# Side-chain replacements in an antibody against a bacterial DUF3303 protein

A surface that mixes positive and negative charges is awkward to bind, because a side chain that complements one residue may repel its neighbor. This site on a bacterial DUF3303 domain-containing protein poses that problem to an antibody Fv, with arginines and acidic residues spread across helices, strands and loops. All structures and binding effects described here are computed and would need testing by experiment.

Target: MKYMIIERYRPGRVKEIYERFDAKGRMMPEGVKYIGSWINTDVTVCYQLMESDSEEKLQEWIRCWSDLVDFEIVPVISSATARGKVFTK

Starting Fv: VH: EVKLVESGGGLVQPGGSLRLACATSGFTLSSYFISWVRQPPGKALEWLGFIFIPVKEPTTEYSASVKGRFTISRDNSQSSLYLQMNTLRAEDSATYYCARNRGYGAYIFAYWGQGTLVTVSA VL: DIVMTQSPSSLAVSAGEKVTMNCKSSQSLLEPGSKINYLAWYQQKPGQSPKLLIYWASTRQSGVPDRFTGSGSGTDFALTISSVQAEDLAVYYCKQYYDPLTFGGGTKLEIK

Modelled complex:
Amino acid sequence: MKYMIIERYRPGRVKEIYERFDAKGRMMPEGVKYIGSWINTDVTVCYQLMESDSEEKLQEWIRCWSDLVDFEIVPVISSATARGKVFTK
Amino acid sequence: EVKLVESGGGLVQPGGSLRLACATSGFTLSSYFISWVRQPPGKALEWLGFIFIPVKEPTTEYSASVKGRFTISRDNSQSSLYLQMNTLRAEDSATYYCARNRGYGAYIFAYWGQGTLVTVSA
Amino acid sequence: DIVMTQSPSSLAVSAGEKVTMNCKSSQSLLEPGSKINYLAWYQQKPGQSPKLLIYWASTRQSGVPDRFTGSGSGTDFALTISSVQAEDLAVYYCKQYYDPLTFGGGTKLEIK
Repeated sequence: MKYMIIERYRPGRVKEIYERFDAKGRMMPEGVKYIGSWINTDVTVCYQLMESDSEEKLQEWIRCWSDLVDFEIVPVISSATARGKVFTK
Repeated sequence: EVKLVESGGGLVQPGGSLRLACATSGFTLSSYFISWVRQPPGKALEWLGFIFIPVKEPTTEYSASVKGRFTISRDNSQSSLYLQMNTLRAEDSATYYCARNRGYGAYIFAYWGQGTLVTVSA
Repeated sequence: DIVMTQSPSSLAVSAGEKVTMNCKSSQSLLEPGSKINYLAWYQQKPGQSPKLLIYWASTRQSGVPDRFTGSGSGTDFALTISSVQAEDLAVYYCKQYYDPLTFGGGTKLEIK
């Protein structure tokens, strides 16, 4: 299933976040796949598209960052899938 | 069921040391951030710091009021964590709680123990 | 440190009444890019440990009754109980977790 991960960088911690990323990468566990990410122009929120077998697998990844980042997980589907869901029931 | 139980509180003299324990059950200790929070009698809560140990190296953070005097540590083999308090002062008298985060961030405390009382008095 | 000031320090109301208590921070808790406020509310009943009610200023924790509503933004926040019940007797604390984390002094709610 695809998830939009909303990563809210704790105020004042953005340099620490990028330093950890440079040192350790994303630290993705098995079964969690990074698809892409976009950051707001203030560099305070990252919108990251992920694929995972379950939300529990995402938790393993989230915990690696939870001292620096506050998270929201939103299950998502494509626009095409959404259109099909609305009209074909 | 998520449970946290504090112990080790008591009477101690100024300048002394005390070690509090937080026994945990109903969750995997290495999967969550655990904070210590204190409350002087009749007063507001004060966050002291947290610990998280997902691998060998712990992640800790301390409030300015206790940094250098208090140390949070964990013993994964016993599902317990500790607050070592050194150089105690009268203003350290409080009920001490351990609290587990909600998840999705370290700073929202969803589960709390019942507390253990520390009295610093001559 | 960010100072959290709660008002009133105490109040007493009858069951079924609406109650609003206020929390003010010494600096903004709003992250302007995301519009998220780093504020939580806790309830502490007599002789008990604190209980999380609300986070992100207005999001109710699971199991918290709908009568509890958090509101406000920036420096001014409120907790409203729409129809107070006897079991709502408690001290209510706001908490900022913008940098790093401080609690307010509390508002004591009594039921007449």

H: and L: mark the antibody's heavy and light chains, and target residues have no prefix. Numbering is sequential along each chain. Each variant is compared with the parent, the best design so far.

## 1. H:S30R + H:S31F + H:P54R

H:S31 rests against R63 and forms a backbone hydrogen bond with it, while H:S30 and H:P54 have no stable contacts. The combination is predicted to be helpful and becomes the parent.

H:R30 forms a salt bridge with E60 and a backbone hydrogen bond with R63, which also gains one from H:I53. H:F31 lies across E56, Q59 and E60, and H:R54 meets R20. Broader coverage of the helices may outweigh placing both new arginines near positive charges, though no single replacement can be credited.

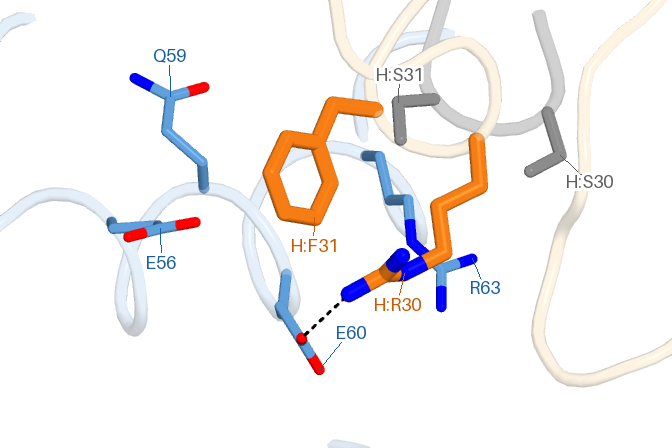
H:S31F and H:S30R beside E56, Q59, E60 and R63, with old side chains gray, new ones orange and target residues blue. In every panel, a dashed line is a polar contact in that particular model; only those that persist from model to model count as bonds in the text.

## 2. L:E31Y + L:Y38D

L:E31 hydrogen-bonds to T44, and L:Y38 lies against P11. The pair is predicted to be very harmful. No reliable bound structure emerges. Exchanging an aromatic ring for a carboxylate beside proline could be costly, but the two effects cannot be separated.

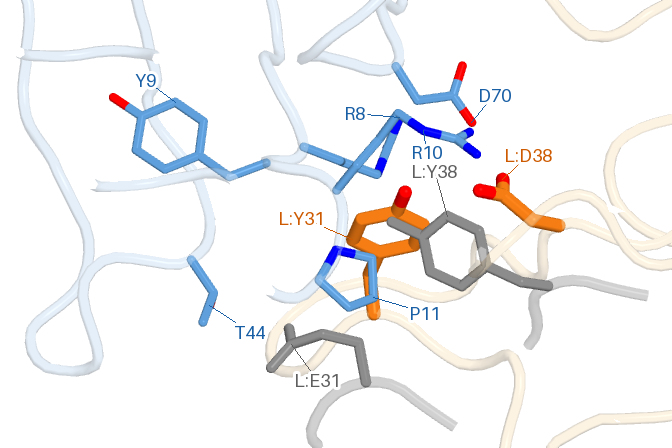
L:Y38D and L:E31Y with R8, R10, P11 and T44.

## 3. L:S34T

L:S34 only grazes R8, T44 and V45. Threonine here is predicted to be harmful. It packs against all three, but L:E31 loses T44 and H:E61 loses a salt bridge with R13. The added methyl group may displace more useful interactions.

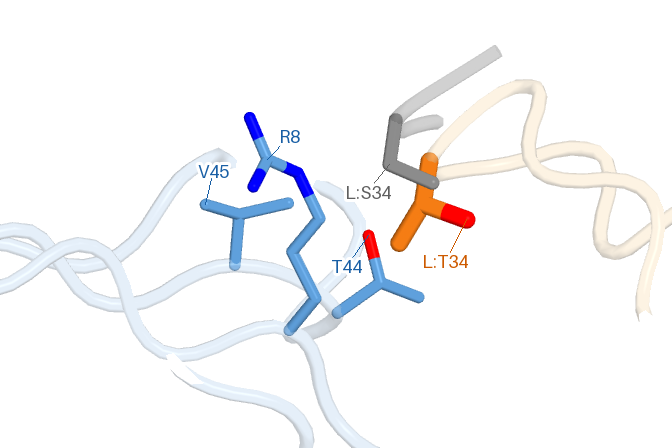
L:S34T beside R8, T44 and V45.

## 4. H:V55G

H:V55 makes marginal contact with M27 and R63. Removing its side chain is predicted to be harmless, with no clear gain, so the parent stays. Glycine forms a backbone hydrogen bond with R63, and the valine side chain appears dispensable.

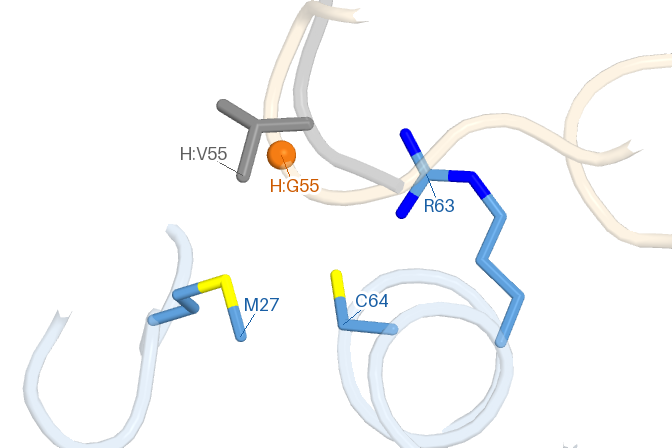
H:V55G with M27, R63 and C64.

## 5. L:Y97K

L:Y97 makes a backbone hydrogen bond with R10. Lysine is predicted to be severely harmful. The complex cannot be modelled with confidence, so repulsion from R10 and loss of the ring's support for the loop are only possible explanations.

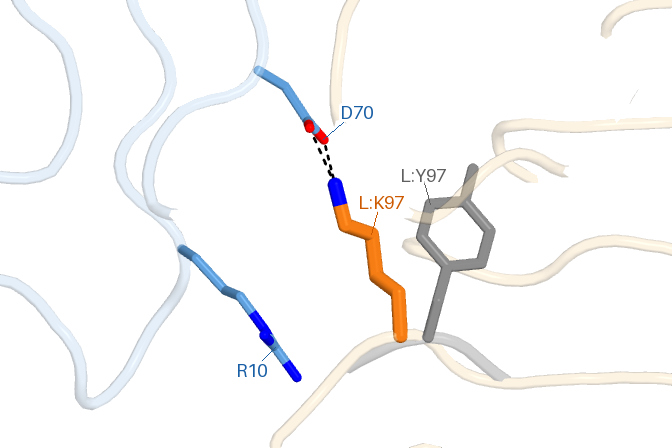
L:Y97K with R10 and D70.

## 6. H:I53D + H:Y107D

H:I53 has a backbone hydrogen bond with R63, and H:Y107 leans on R10. Together, the replacements are predicted to be harmful.

Both aspartates form salt bridges, H:D53 with R63 and H:D107 with R10. However, the backbone hydrogen bonds from H:A106 to S66 and from L:Y97 to R10 disappear. These losses, along with the tyrosine packing, may outweigh the new charge pairs.

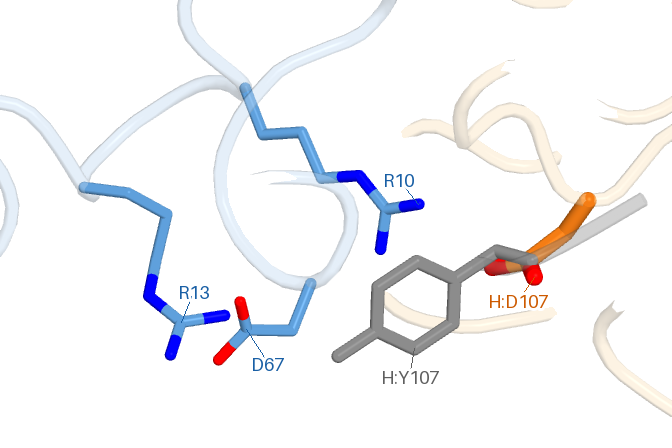
H:Y107D with R10, R13 and D67.

## 7. H:F31W

H:F31 covers E56, Q59 and E60. The larger ring is predicted to be harmful. Tryptophan settles against R63 instead, and the salt bridge between H:R30 and E60 breaks, suggesting that it fits this helical surface less well than phenylalanine.

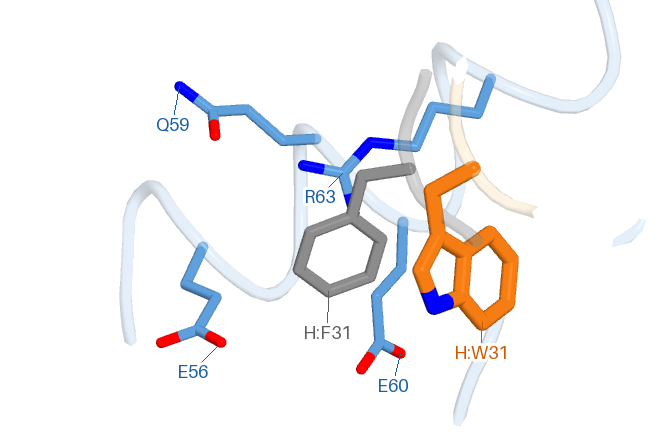
H:F31W beside E56, Q59, E60 and R63.

## 8. H:G105N

H:G105 lightly touches S66, V69 and D70. Asparagine is predicted to be harmful. It gains a hydrogen bond to D70, but the main-chain bonds joining H:Y104 to F71 and H:A106 to S66 are lost. The new bond probably fails to repay that disturbance of the loop.

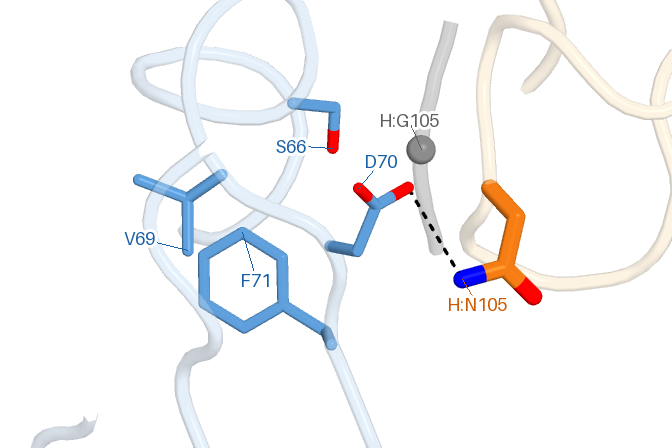
H:G105N with S66, V69, D70 and F71.

## 9. H:F50L

H:F50 just reaches D67. A change to leucine is predicted to be harmful. The new residue has no lasting target contact, and H:E61 loses its salt bridge with R13. The ring may act indirectly, by positioning nearby antibody residues.

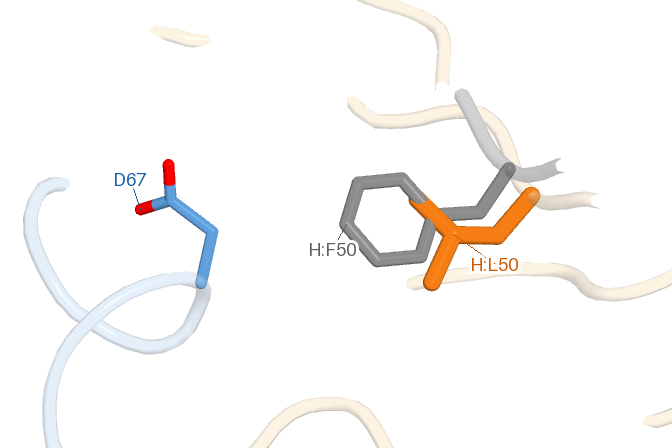
H:F50L with D67.

## 10. H:F52L

H:F52 sits against D67. This replacement is predicted to be harmful. Leucine shifts to R63, while H:I53 loses its hydrogen bond to that residue and H:R54 stops packing against R20. Leucine's shape may seat the loop less well.

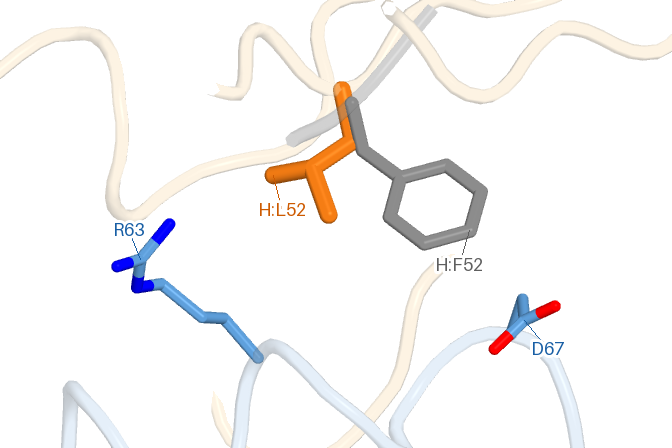
H:F52L beside R63 and D67.

## 11. H:F31W + H:R54D

H:F31 contacts E56, Q59 and E60, while H:R54 touches the similarly charged R20. The variant is predicted to be harmful. Tryptophan again moves to R63, H:R30 again loses E60, and H:D54 finds no stable partner. Any relief of repulsion near R20 seems too small to compensate.

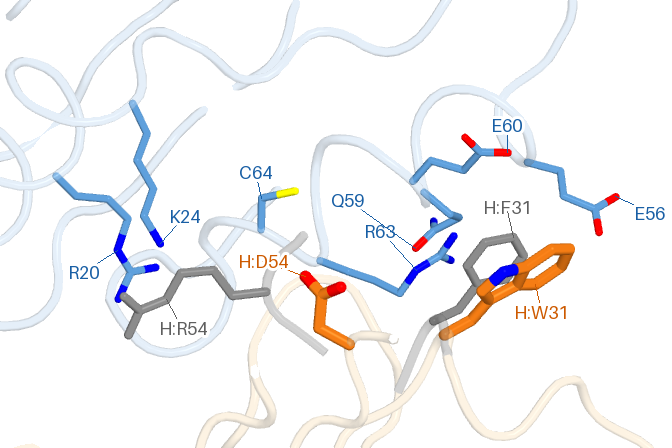
H:F31W and H:R54D with R20, K24, E56, Q59, E60 and R63.

## 12. H:F33I + H:F52I + H:G105I

H:F33 packs against S66 and D67, H:F52 meets D67, and H:G105 skims S66, V69 and D70. The set is predicted to be harmless, about level with the parent, which is retained.

H:I33 keeps S66, H:I52 keeps D67, and H:I105 rests on D70. H:A106 loses its bond to S66, but added contacts with R63 may offset this. In this combination, at least, neither the rings nor the glycine appear essential.

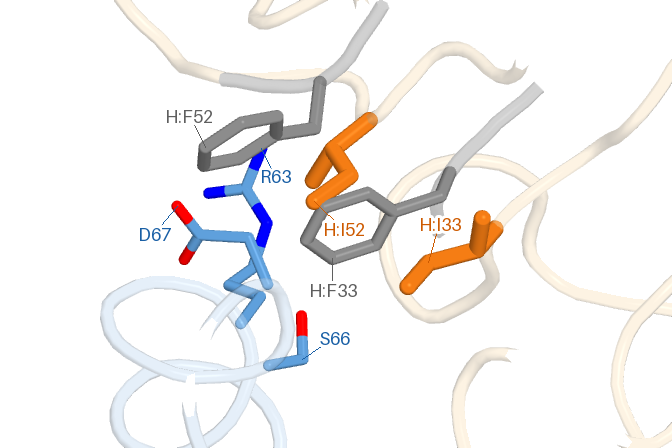
H:F33I and H:F52I beside R63, S66 and D67.

## 13. L:G33T + L:D99N

L:G33 brushes N40, D42 and T44, and L:D99 has only slight contact with R10. The two changes are predicted to be harmful. L:T33 touches D42 and hydrogen-bonds to T44, while L:E31 loses its own bond there and L:N99 stays peripheral. Removing a negative charge near R10 might contribute, but the contacts give no clear explanation.

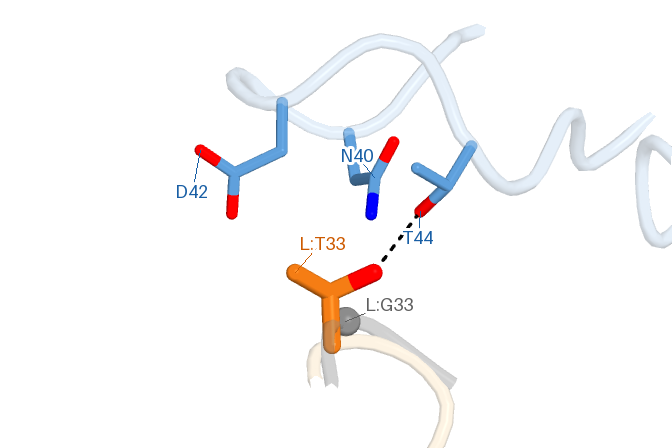
L:G33T beside N40, D42 and T44.

## 14. H:F52E + L:S34K

H:F52 contacts D67, and L:S34 sits at the edge of R8, T44 and V45. This pairing is predicted to be strongly harmful, and no dependable binding geometry results. Either replacement could introduce repulsion: glutamate near D67, or lysine near R8.

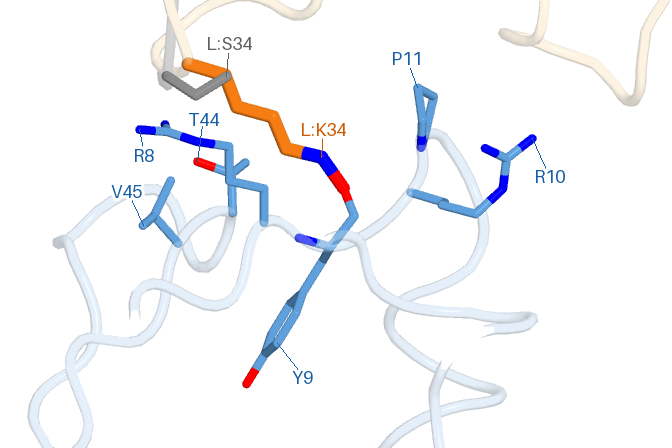
L:S34K with R8, R10, P11, T44 and V45.

## 15. H:V55G + L:E31L

H:V55 scarcely reaches M27 and R63, while L:E31 packs against T44 and hydrogen-bonds to it. The variant is predicted to be helpful, and both replacements pass into the new parent.

L:L31 spans R8, P11 and T44, whereas H:G55 has no persistent contact. H:F31 and H:F52 gain packing against R63, although H:R30 loses E60. Since H:V55G alone is neutral, the likelier source of the gain is leucine's fit against the nonpolar parts of its partners, though the replacements may cooperate.

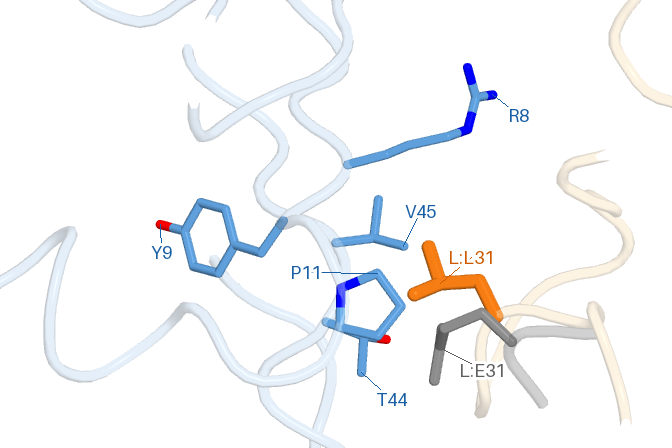
L:E31L with R8, Y9, P11, T44 and V45.

## 16. H:I53D

In the current parent, H:I53 has no stable target contact. Aspartate is predicted to be helpful and is carried forward.

It forms a salt bridge and a backbone hydrogen bond with R63, and H:R30 gains salt bridges with E56 and E60. The carboxylate plausibly eases the crowding of positive charge around R63. This points to H:Y107D as the liability in variant 6, although the parents differ.

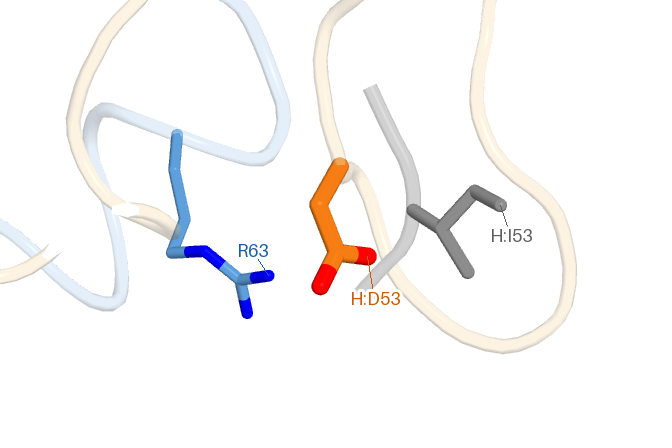
H:I53D beside R63.

## What the target wants from a binder

The best design carries H:S30R + H:S31F + H:I53D + H:P54R + H:V55G + L:E31L. It is predicted to be far better than the starting Fv, and its interface is modelled with confidence.

Final Fv: VH: EVKLVESGGGLVQPGGSLRLACATSGFTLRFYFISWVRQPPGKALEWLGFIFDRGKEPTTEYSASVKGRFTISRDNSQSSLYLQMNTLRAEDSATYYCARNRGYGAYIFAYWGQGTLVTVSA VL: DIVMTQSPSSLAVSAGEKVTMNCKSSQSLLLPGSKINYLAWYQQKPGQSPKLLIYWASTRQSGVPDRFTGSGSGTDFALTISSVQAEDLAVYYCKQYYDPLTFGGGTKLEIK

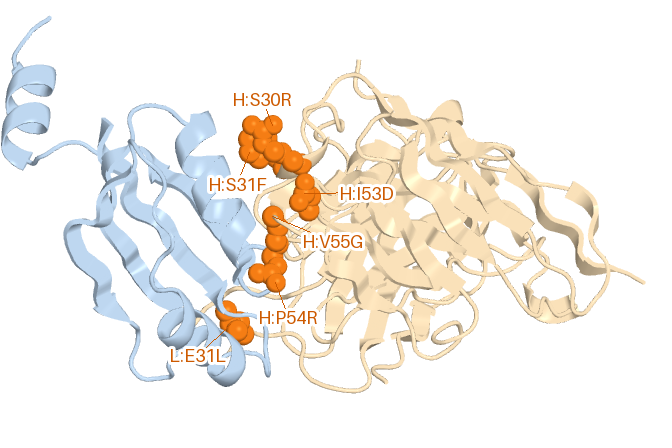
The whole final complex, with the target pale blue, the binder pale orange and side chains that differ from the start as orange spheres.

Along the helix bearing E56, E60 and R63, the predictions favor complementary charges around a phenylalanine: H:R30 for the glutamates, H:D53 for R63 and H:F31 for packing. At R8, P11 and T44 they favor nonpolar leucine at L:31, tested alongside H:G55.

The favored design also keeps H:Y104 against Q59, I62, F71 and I73, with its main-chain bond to F71. The tyrosines L:Y38, L:Y97, L:Y98 and H:Y107 remain around R10 and P11, and H:33, H:50 and H:52 remain phenylalanine.

The predictions disfavor tryptophan at H:31, leucine at H:50 or H:52, threonine at L:34 and asparagine at H:105. They also disfavor every variant that exchanges an interface aromatic for a charged residue. A new hydrogen bond or salt bridge is best weighed against the contacts it displaces.